# Reading an antibody interface on a Marinobacter YHS domain protein

The target is a YHS domain-containing (seleno)protein from Marinobacter, possibly just one domain of it. The binder is an antibody Fv.

Target sequence: MGVTWRFASAENRAKFETNPEAYAPVYGGYCAWAVSQGYLAKGDPKHWTVRDGKLYLNYNQDIQDRWLADTENFIRLGNENWPAVLER

Starting design: VH: EVQLVESGGGVVQPGGSLRLSCAASGFTFKNYHMSWIRQAPGKGLEWVSGIASGGGYAYYRDSVKGRFTISRDNSRKTLYLQMNSLRAEDTAVYYCARSSRLDLFKFAMDYWGQGTTVTVSS VL: DIVMTQTPLSLPVTPGEPASISCRSNQDIDEDDPFNSFEWYLQKPGQSPRLLIYKASNRFSGVPDRFSGSGAGTDFTLRISRVEAEDVGVYYCMQTSLDGATFGQGTKVDIK

Predicted complex (target, then binder):
């Protein structure tokens, strides 16, 4: 699994690694950054982040870094676009 | 049918401002990224700015960053470009374009407006 | 900065003959990356641009099958198998990335 240091993630990583079944990814496991942009891309389990009890996935390290740089805004945008983004 | 209609072009002096509008119809506007592209007289195409479908994230070419602001009003199905501190090199036809969702992972500008002309001159 | 370089910049053609346009990027364009894309556009005289090819090789709806795109990485080609008079105009390649989009300089195709 990828590790994000930005959210004091040692504790969050331990929670996830101990109980992975307790965490269903938000946005159906799609890339959180892509959903914030109104598009779909696969989420990579290696690029996970737990925030406020919710599991987010991103496509790769560069995307995860971009998402982490402005996380509150991207979560707000993602929540506004989900699940409508699934309609083609 | 998909339509994009730009307006708001005109003649301004250097240092002036204009606000361009693009009225969209025939598709679910809020689901699409939108872009502004410009073309100076006798020159090629130049991407200027883009905005995410939700409106909260915007992209700019370096030469307009800080001077231009892209925005959208999804309820009015309208894209905007606020252009401040205009320079002679900003003289161009400005096109509004929709970024298509032709592939789950790929985007292309599939519909373009007719363009609106901005002239910056003394 | 990503730079897209088209050759030739001017391409006189005879109807019925094939034509090819090259586009080269100074950086790799990874077609498997969902945030990278490569497209071809045509701007006919007096008209707005229209999409021809997306994802380097896919024809957009309504584009005749005489148009085809190929290439990967840094080298891309648009081919017209048999040029028609209606194909005159300026052809542009474009890349899109997380930082925006860049067009090539354009290739003017005109009848000899």
């Amino acid at each position: 699994m990828g590790v994000t240091w930005r959210f004091a993630s040692a504790e969050n990583r331990a929670k996830f690694e101990t109980n992975p079944e307790a965490y269903a990814p938000v946005y159906g496991g799609y890339c959180a950054w892509a959903v914030s942009q109104g598009y779909l891309a696969k989420g990579d389990p290696k690029h996970w982040t737990v925030r406020d009890g919710k599991l987010y996935l991103n496509y790769n390290q560069d995307i995860q870094d971009r998402w982490l740089a402005d996380t509150e805004n991207f979560i707000r945008l993602g929540n506004e676009n989900w699940p409508a983004v699934l309609e083609r | 049918e998909v339509q994009l209609v730009e307006s708001g072009g005109g003649v301004v002096q250097p240092g002036g401002s204009l606000r361009l509008s693009c009225a969209a119809s025939g598709f679910t506007f809020k689901n699409y990224h939108m872009s502004w592209i410009r073309q100076a007289p006798g020159k090629g195409l130049e991407w200027v700015s883009g905005i995410a479908s939700g409106g909260g994230y915007a992209y700019y070419r370096d030469s307009v960053k800080g001077r231009f602001t892209i925005s959208r009003d999804n309820s009015r199905k309208t894209l905007y470009l606020q252009m401040n501190s205009l320079r002679a090199e900003d003289t161009a036809v400005y096109y509004c374009a929709r970024s298509s969702r032709l592939d789950l992972f790929k985007f292309a500008m599939d519909y373009w407006g007719q363009g609106t002309t901005v002239t910056v001159s003394s | 900065d990503i730079v897209m370089t088209q050759t030739p910049l001017s391409l006189p053609v005879t109807p019925g003959e094939p034509a090819s346009i090259s586009c080269r990027s100074n950086q790799d364009i990874d077609e498997d990356d969902p945030f990278n894309s490569f497209e071809w556009y045509l701007q006919k005289p007096g008209q707005s641009p229209r999409l021809l090819i997306y994802k380097a090789s896919n024809r957009f709806s309504g584009v005749p099958d005489r148009f085809s795109g190929s290439g990967a990485g840094t080298d891309f080609t648009l081919r017209i198998s048999r040029v028609e008079a209606e194909d005159v105009g300026v052809y542009y390649c474009m890349q899109t990335s997380l930082d925006g989009a860049t067009f090539g300089q354009g290739t003017k195709v005109d009848i000899k």

The site combines helical residues, including Trp33, Gln37, Ile63 and Arg66, with loop residues such as Tyr39, Leu40, Ala41 and Tyr59. Binder residues always carry VH or VL, numbered sequentially along each chain; all others belong to the target.

All structures and binding outcomes here are computed, and none has been measured. Each variant is built on, and compared with, the best design so far.

## 1. VH Gly56 and Tyr57

Q: In CDR-H2, VH Gly56 grazes Asn73 and Leu77, while VH Tyr57 rests against Gln37 and Phe74. What verdict would you give VH Gly56 to Thr with VH Tyr57 to Phe?

A: Unfavourable; predicted binding goes down, and no reliable pose emerges. The loop may need glycine's flexibility or tyrosine's hydroxyl, but the two effects cannot be separated.

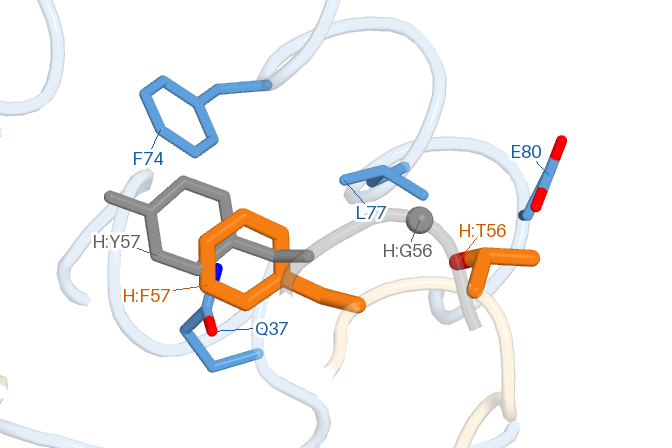
VH Tyr57 to Phe and VH Gly56 to Thr near Gln37, Phe74 and Leu77, with old side chains gray, new ones orange and target residues blue. These views use one predicted model apiece and draw its polar contacts as dashes; the text goes by what most predictions agree on, which may be fewer bonds.

## 2. VL Phe35

Q: VL Phe35, in CDR-L1, nestles against Trp33, Ala34, Tyr59 and Ile63. What happens to affinity with VL Phe35 to Ile?

A: Predicted affinity falls, and the binder cannot be placed with confidence. Isoleucine is hydrophobic too, but probably cannot fill this patch as a flat ring does.

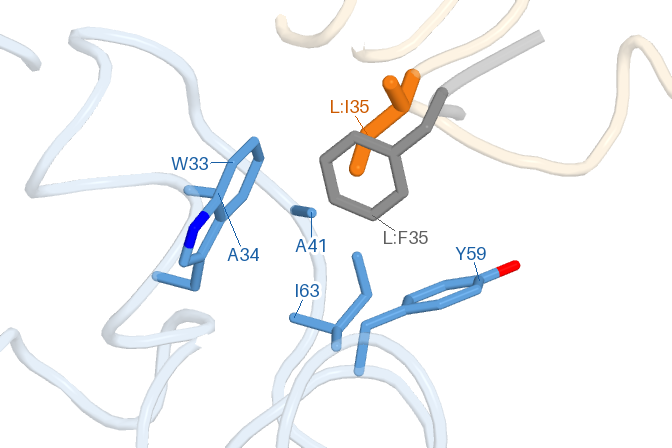
VL Phe35 to Ile beside Trp33, Ala34, Tyr59 and Ile63.

## 3. VH His33 and VL Asp99

Q: VH His33 touches Gln37 and hydrogen-bonds to its backbone; VL Asp99 forms a salt bridge with Arg66. What follows from VH His33 to Tyr with VL Asp99 to Glu?

A: Decline, in predicted binding. No dependable pose remains. Both side chains grow, so either might overshoot its polar partner.

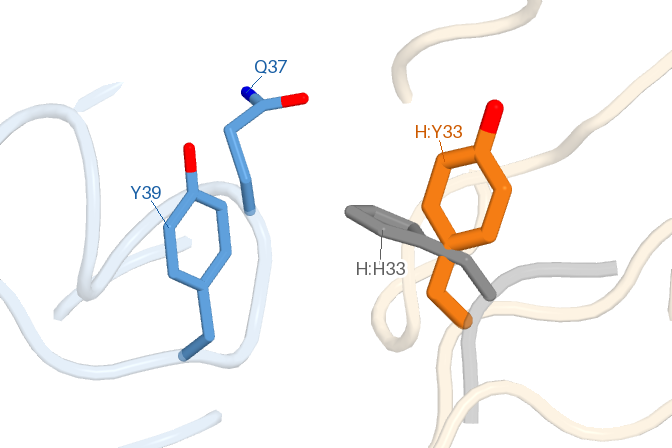
VH His33 to Tyr near Gln37 and Tyr39.

## 4. VH His33, VH Ala52 and VL Phe35

Q: VH His33 and VH Ala52 both meet Gln37, and VL Phe35 occupies the Trp33 patch. Briefly: VH His33 to Phe, VH Ala52 to Pro, VL Phe35 to Met, and binding?

A: They are predicted to impair it, leaving the pose uncertain. Losing histidine's hydrogen bond, stiffening CDR-H2 or removing the VL ring could each contribute.

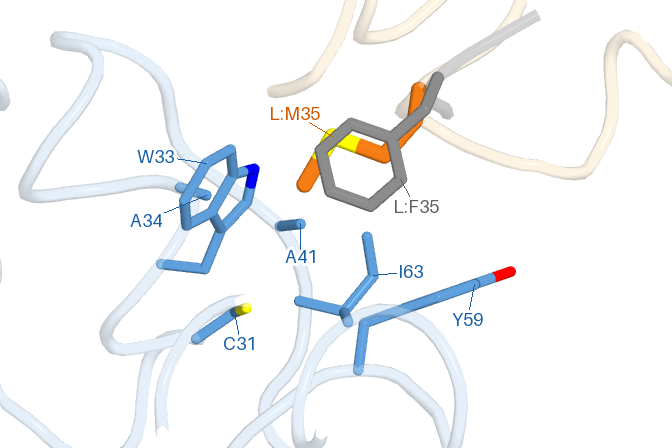
VL Phe35 to Met among Trp33, Ala34, Tyr59 and Ile63.

## 5. VL Thr96

Q: VL Thr96, in CDR-L3, has no lasting contact with the target. If you tried VL Thr96 to Arg, what would you anticipate?

A: A large predicted improvement, and this becomes the best design so far. The arginine makes no lasting contact either. Elsewhere, VH Tyr57 leaves Phe74 to lie against Trp33 and hydrogen-bond to Arg66, and VH His33 reaches Gly38. The VH Tyr59 bond to Gln37 and the VL Leu98 contact with Ile63 disappear. The effect seems indirect, perhaps through loop positioning.

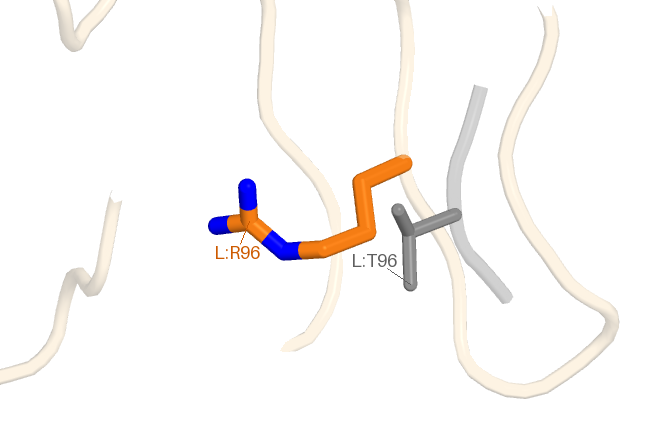
VL Thr96 to Arg, with no target residue close enough to draw.

## 6. VH Asn31, VH Leu104 and VL Ala101

Q: VH Asn31 touches Arg88, VH Leu104 touches Leu40, and VL Ala101 has no regular partner. Which direction does affinity move with VH Asn31 to Asp, VH Leu104 to Gly and VL Ala101 to Gly?

A: Sharply downward, in the prediction. VH Asp31 gains a salt bridge with Arg88, but VH Gly104 loses Leu40. The pose shifts, and VH Tyr57 abandons Trp33 and Arg66 for Phe74. Two new glycines may loosen the loops more than one ion pair can offset.

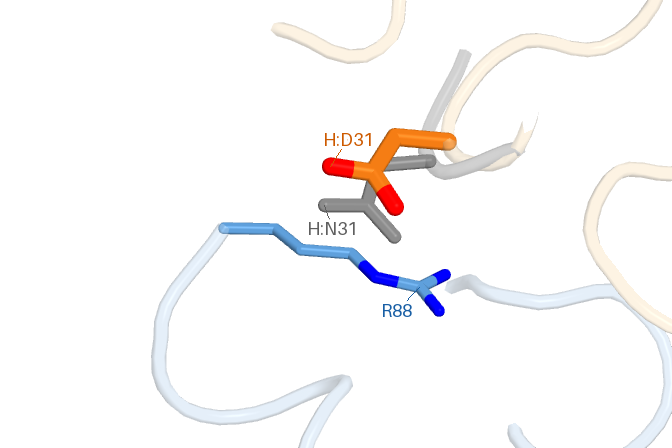
VH Asn31 to Asp beside Arg88.

## 7. VH Ala52, VH Phe105 and VL Pro34

Q: VH Ala52 touches Gln37; VH Phe105 covers Tyr30, Leu40 and Ala41; VL Pro34 meets Ala41 and Tyr59. What is your verdict on VH Ala52 to Phe, VH Phe105 to Tyr and VL Pro34 to Asp?

A: Favourable; predicted binding goes up, and all three are carried forward. VH Phe52 reaches Trp33, while VH Tyr105 adds Lys42 and a backbone hydrogen bond to Tyr39. VL Asp34 forms a salt bridge with Lys42, bonds to that residue's backbone, and uses its own backbone to bond with Tyr39 and Tyr59. Added aromatic packing and charge pairing plausibly help, though no substitution can claim the gain alone.

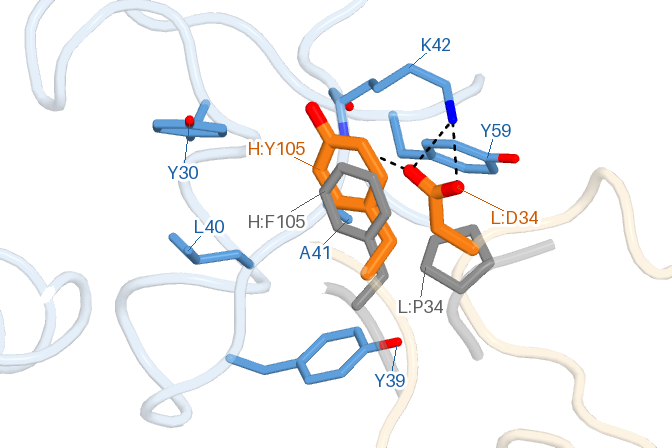
VL Pro34 to Asp and VH Phe105 to Tyr around Tyr39, Leu40, Lys42 and Tyr59.

## 8. VH Ser53 and Tyr105

Q: VH Ser53 hydrogen-bonds to the Gly38 backbone, and VH Tyr105 spans Tyr30 and Leu40 through Lys42. What happens to affinity with VH Ser53 to Leu and VH Tyr105 to Arg?

A: Predicted affinity falls steeply. VH Leu53 touches Gln37 and Gly38 but loses the hydrogen bond. VH Arg105 gives up Tyr30 and brings positive charge close to Lys42, where repulsion is likely.

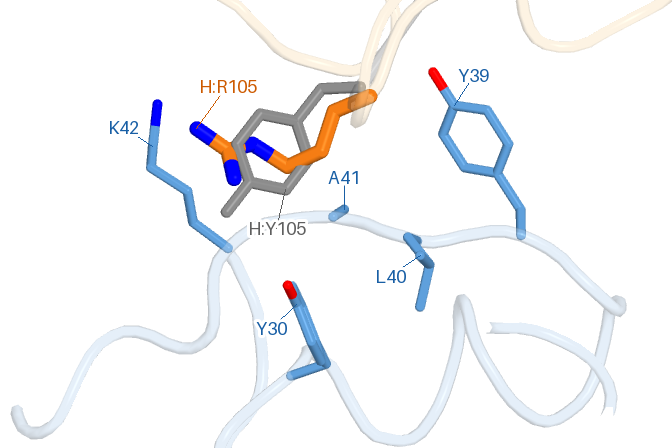
VH Tyr105 to Arg near Tyr30, Leu40 and Lys42.

## 9. VH Gly54 and VL Asp34

Q: VH Gly54 shares a backbone hydrogen bond with Gln37, and VL Asp34 pairs with Lys42. What follows from VH Gly54 to Tyr with VL Asp34 to Leu?

A: Decline, and a large one as modelled. VH Tyr54 keeps the backbone bond, adds packing on Leu77, Glu80 and Asn81, and hydrogen-bonds to Glu80. VL Leu34, however, loses Lys42 entirely and the bond to Tyr39. Those losses may outweigh the added surface.

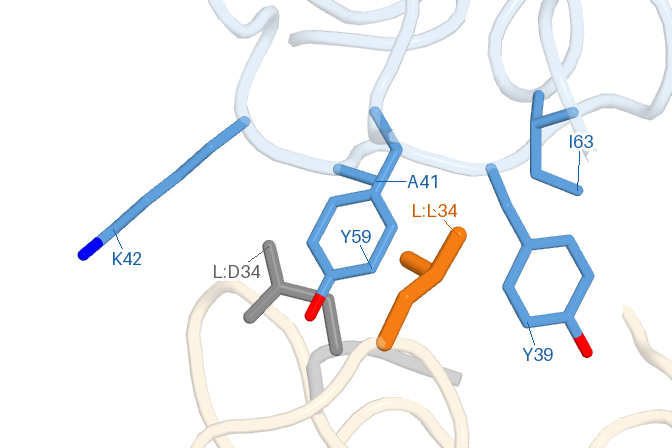
VL Asp34 to Leu near Tyr39, Lys42 and Tyr59.

## 10. VH Phe52 and Phe107

Q: VH Phe52 lies against Trp33 and Gln37, and VH Phe107 against Tyr39. Briefly: VH Phe52 to Ala, VH Phe107 to Ser, and binding?

A: The pair is predicted to impair it. VH Ala52 keeps only Gln37, and VH Ser107 scarcely reaches Tyr39. VH Tyr57 also leaves Trp33, and several hydrogen bonds rearrange. Removing two rings probably leaves the target's aromatics poorly covered.

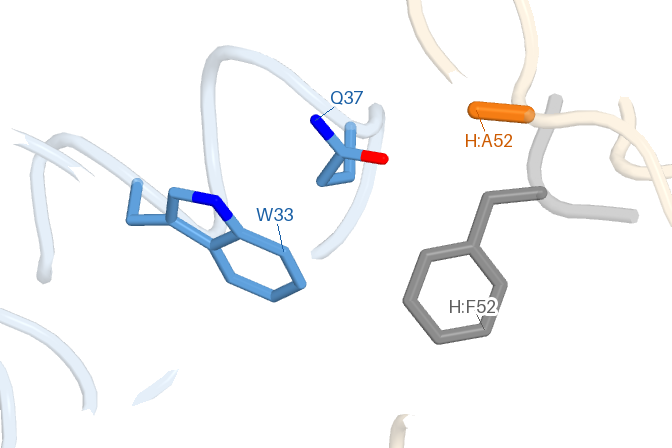
VH Phe52 to Ala beside Trp33 and Gln37.

## 11. VH Ser99 and Phe107

Q: In CDR-H3, VH Ser99 makes no persistent target contact, while VH Phe107 leans on Tyr39. What would you anticipate from VH Ser99 to Ile with VH Phe107 to Tyr?

A: A predicted improvement, and both substitutions stay. VH Tyr107 retains Tyr39 and hydrogen-bonds to the Leu40 backbone. VH His33 replaces VH Ser53 in bonding to Gly38, and VH Arg101 trades a bond to Val85 for contact with Leu40. The new hydroxyl is a plausible cause, although VH Ile99, still without a target partner, may support the loop.

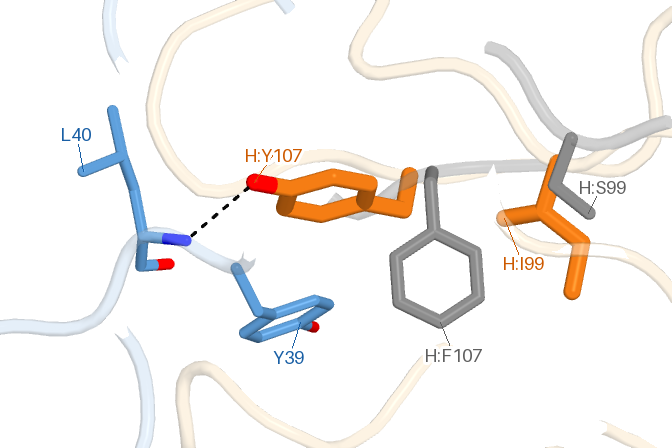
VH Phe107 to Tyr and VH Ser99 to Ile, shown with Tyr39 and Leu40.

## 12. VL Asp33

Q: VL Asp33 sits against Tyr59. Which direction does affinity move with VL Asp33 to Tyr?

A: Far downward, as computed. VL Tyr33 packs against and hydrogen-bonds to both Tyr39 and Tyr59. Yet VL Asp34 loses its bond to Tyr39, VH His33 its bond to Gly38, and VH Arg101 its contact with Leu40. The bulky ring appears to disturb more valuable interactions than it adds.

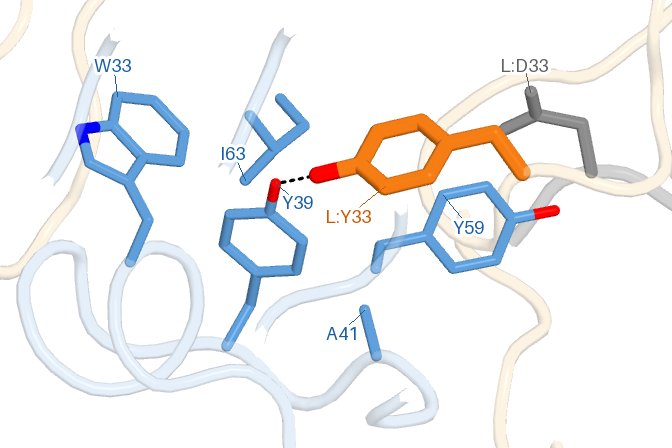
VL Asp33 to Tyr near Tyr39 and Tyr59.

## 13. VH Gly55, VL Asp33 and VL Phe35

Q: VH Gly55 brushes Ser36, Gln37 and Leu77; VL Asp33 touches Tyr59; VL Phe35 now contacts Trp33, Ala34, Tyr39, Ala41, Tyr59 and Ile63. What verdict suits VH Gly55 to Thr, VL Asp33 to Tyr and VL Phe35 to Met?

A: Strongly unfavourable; predicted binding drops. VH Thr55 meets Leu77 and VL Tyr33 keeps Tyr59, but VL Met35 loses Trp33, Ala34 and Ala41. Hydrogen bonds to Gln37 and Gly38 also break. Poorer filling of the patch may compound the cost of VL Tyr33.

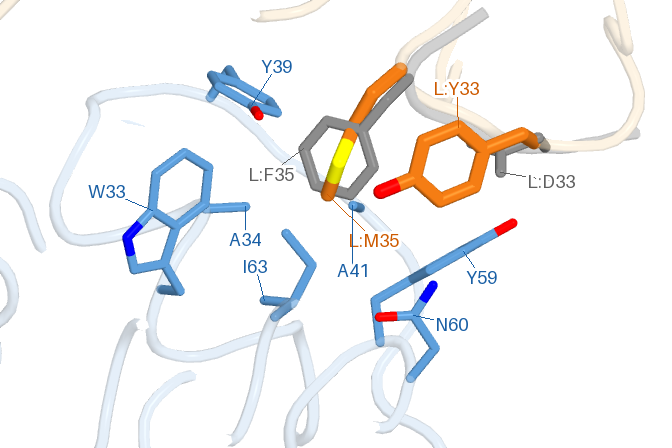
VL Phe35 to Met and VL Asp33 to Tyr around Trp33, Tyr39 and Tyr59.

## 14. VH Tyr57, VH Tyr107 and VL Phe35

Q: VH Tyr57 engages Trp33, Gln37 and Arg66; VH Tyr107 holds Tyr39 and Leu40; VL Phe35 fills its hydrophobic patch. What happens to affinity with VH Tyr57 to Ile, VH Tyr107 to Arg and VL Phe35 to Ile?

A: Predicted affinity plunges, and no trustworthy pose is found. Removing three rings at once probably strips away too much packing.

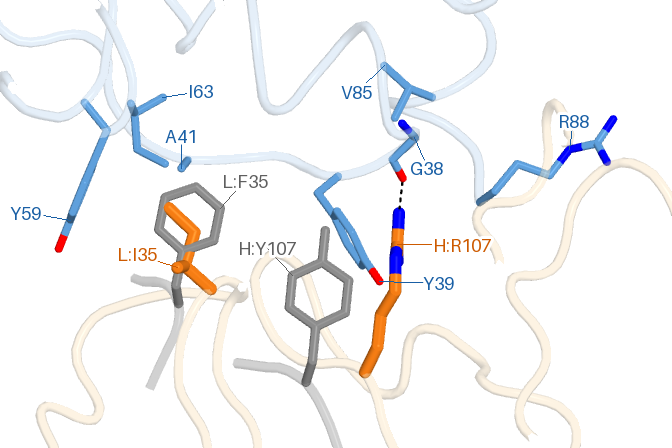
VL Phe35 to Ile and VH Tyr107 to Arg near Tyr39, Tyr59 and Ile63.

## 15. VH Asn31, VL Phe35 and VL Leu98

Q: VH Asn31 touches Arg88, while VL Phe35 and VL Leu98 both contact Trp33. What follows from VH Asn31 to Gln, VL Phe35 to Tyr and VL Leu98 to Asp?

A: Decline, predicted to be large. VH Gln31 adds a backbone hydrogen bond with Arg88, and VL Tyr35 keeps the patch except Ala34. VL Asp98 exchanges Trp33 for a salt bridge with Arg66, which loses its bond to VH Tyr57. Polar groups may be unwelcome beside Trp33, though the responsible substitution is unclear.

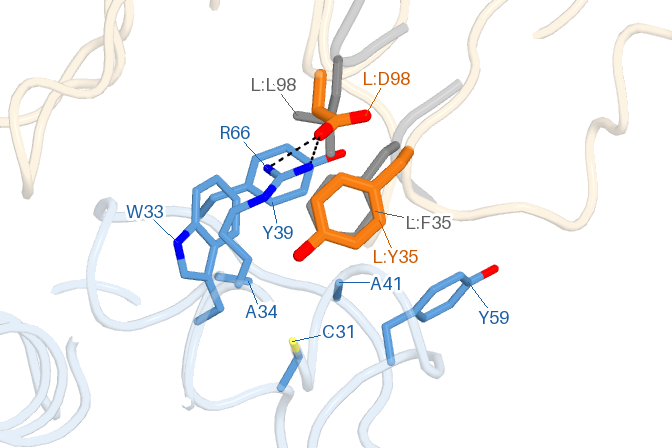
VL Phe35 to Tyr and VL Leu98 to Asp near Trp33, Ala34 and Arg66.

## 16. VL Asp34

Q: VL Asp34 forms a salt bridge with Lys42 and bonds through its backbone to Tyr39 and Tyr59. Briefly: VL Asp34 to Arg and binding?

A: It is predicted to impair it severely, with no convincing pose. A long, positive side chain facing Lys42 probably turns attraction into repulsion.

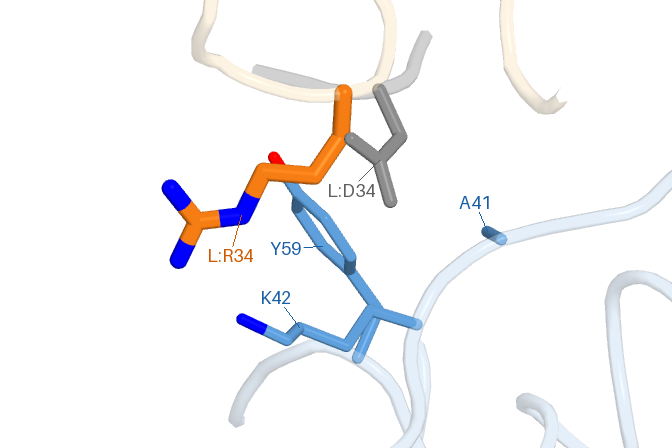
VL Asp34 to Arg near Ala41, Lys42 and Tyr59.

## The final design

Variant 11 is the best overall, with a confidently modelled interface and far better predicted binding than the start. It carries VH Ala52 to Phe, VH Ser99 to Ile, VH Phe105 to Tyr, VH Phe107 to Tyr, VL Pro34 to Asp and VL Thr96 to Arg.

Final sequence: VH: EVQLVESGGGVVQPGGSLRLSCAASGFTFKNYHMSWIRQAPGKGLEWVSGIFSGGGYAYYRDSVKGRFTISRDNSRKTLYLQMNSLRAEDTAVYYCARISRLDLYKYAMDYWGQGTTVTVSS VL: DIVMTQTPLSLPVTPGEPASISCRSNQDIDEDDDFNSFEWYLQKPGQSPRLLIYKASNRFSGVPDRFSGSGAGTDFTLRISRVEAEDVGVYYCMQRSLDGATFGQGTKVDIK

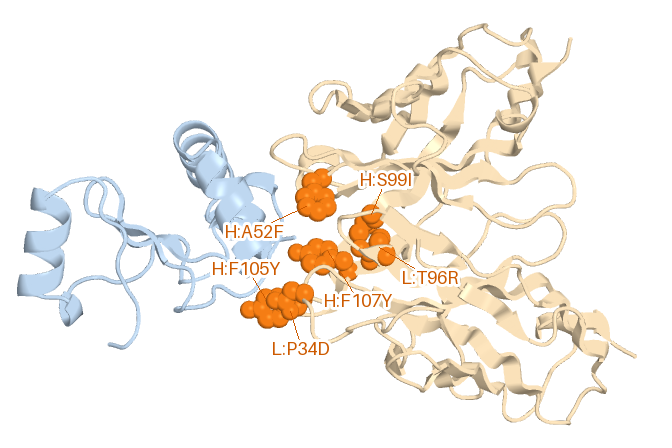
The final complex, with the target pale blue, the binder pale orange and side chains that differ from the start as orange spheres.

## What this target wants

The predictions favour aromatic cover around Trp33 and Tyr39, supplied by VL Phe35, VH Phe52, VH Tyr57 and VH Tyr107, with VL Leu98 alongside. Near Lys42 they favour an acid at VL 34 and tyrosine at VH 105. Hydrogen bonds from VH Gly54, VH His33 and VH Tyr107 secure the backbone of Gln37, Gly38 and Leu40. Arginine at VL 96 helps without a direct contact.

They disfavour positive charge facing Lys42, a bulky ring at VL 33 and every tested replacement of VL Phe35, although most of those came with other substitutions. New contacts at the rim do not appear to repay lost ones at the centre.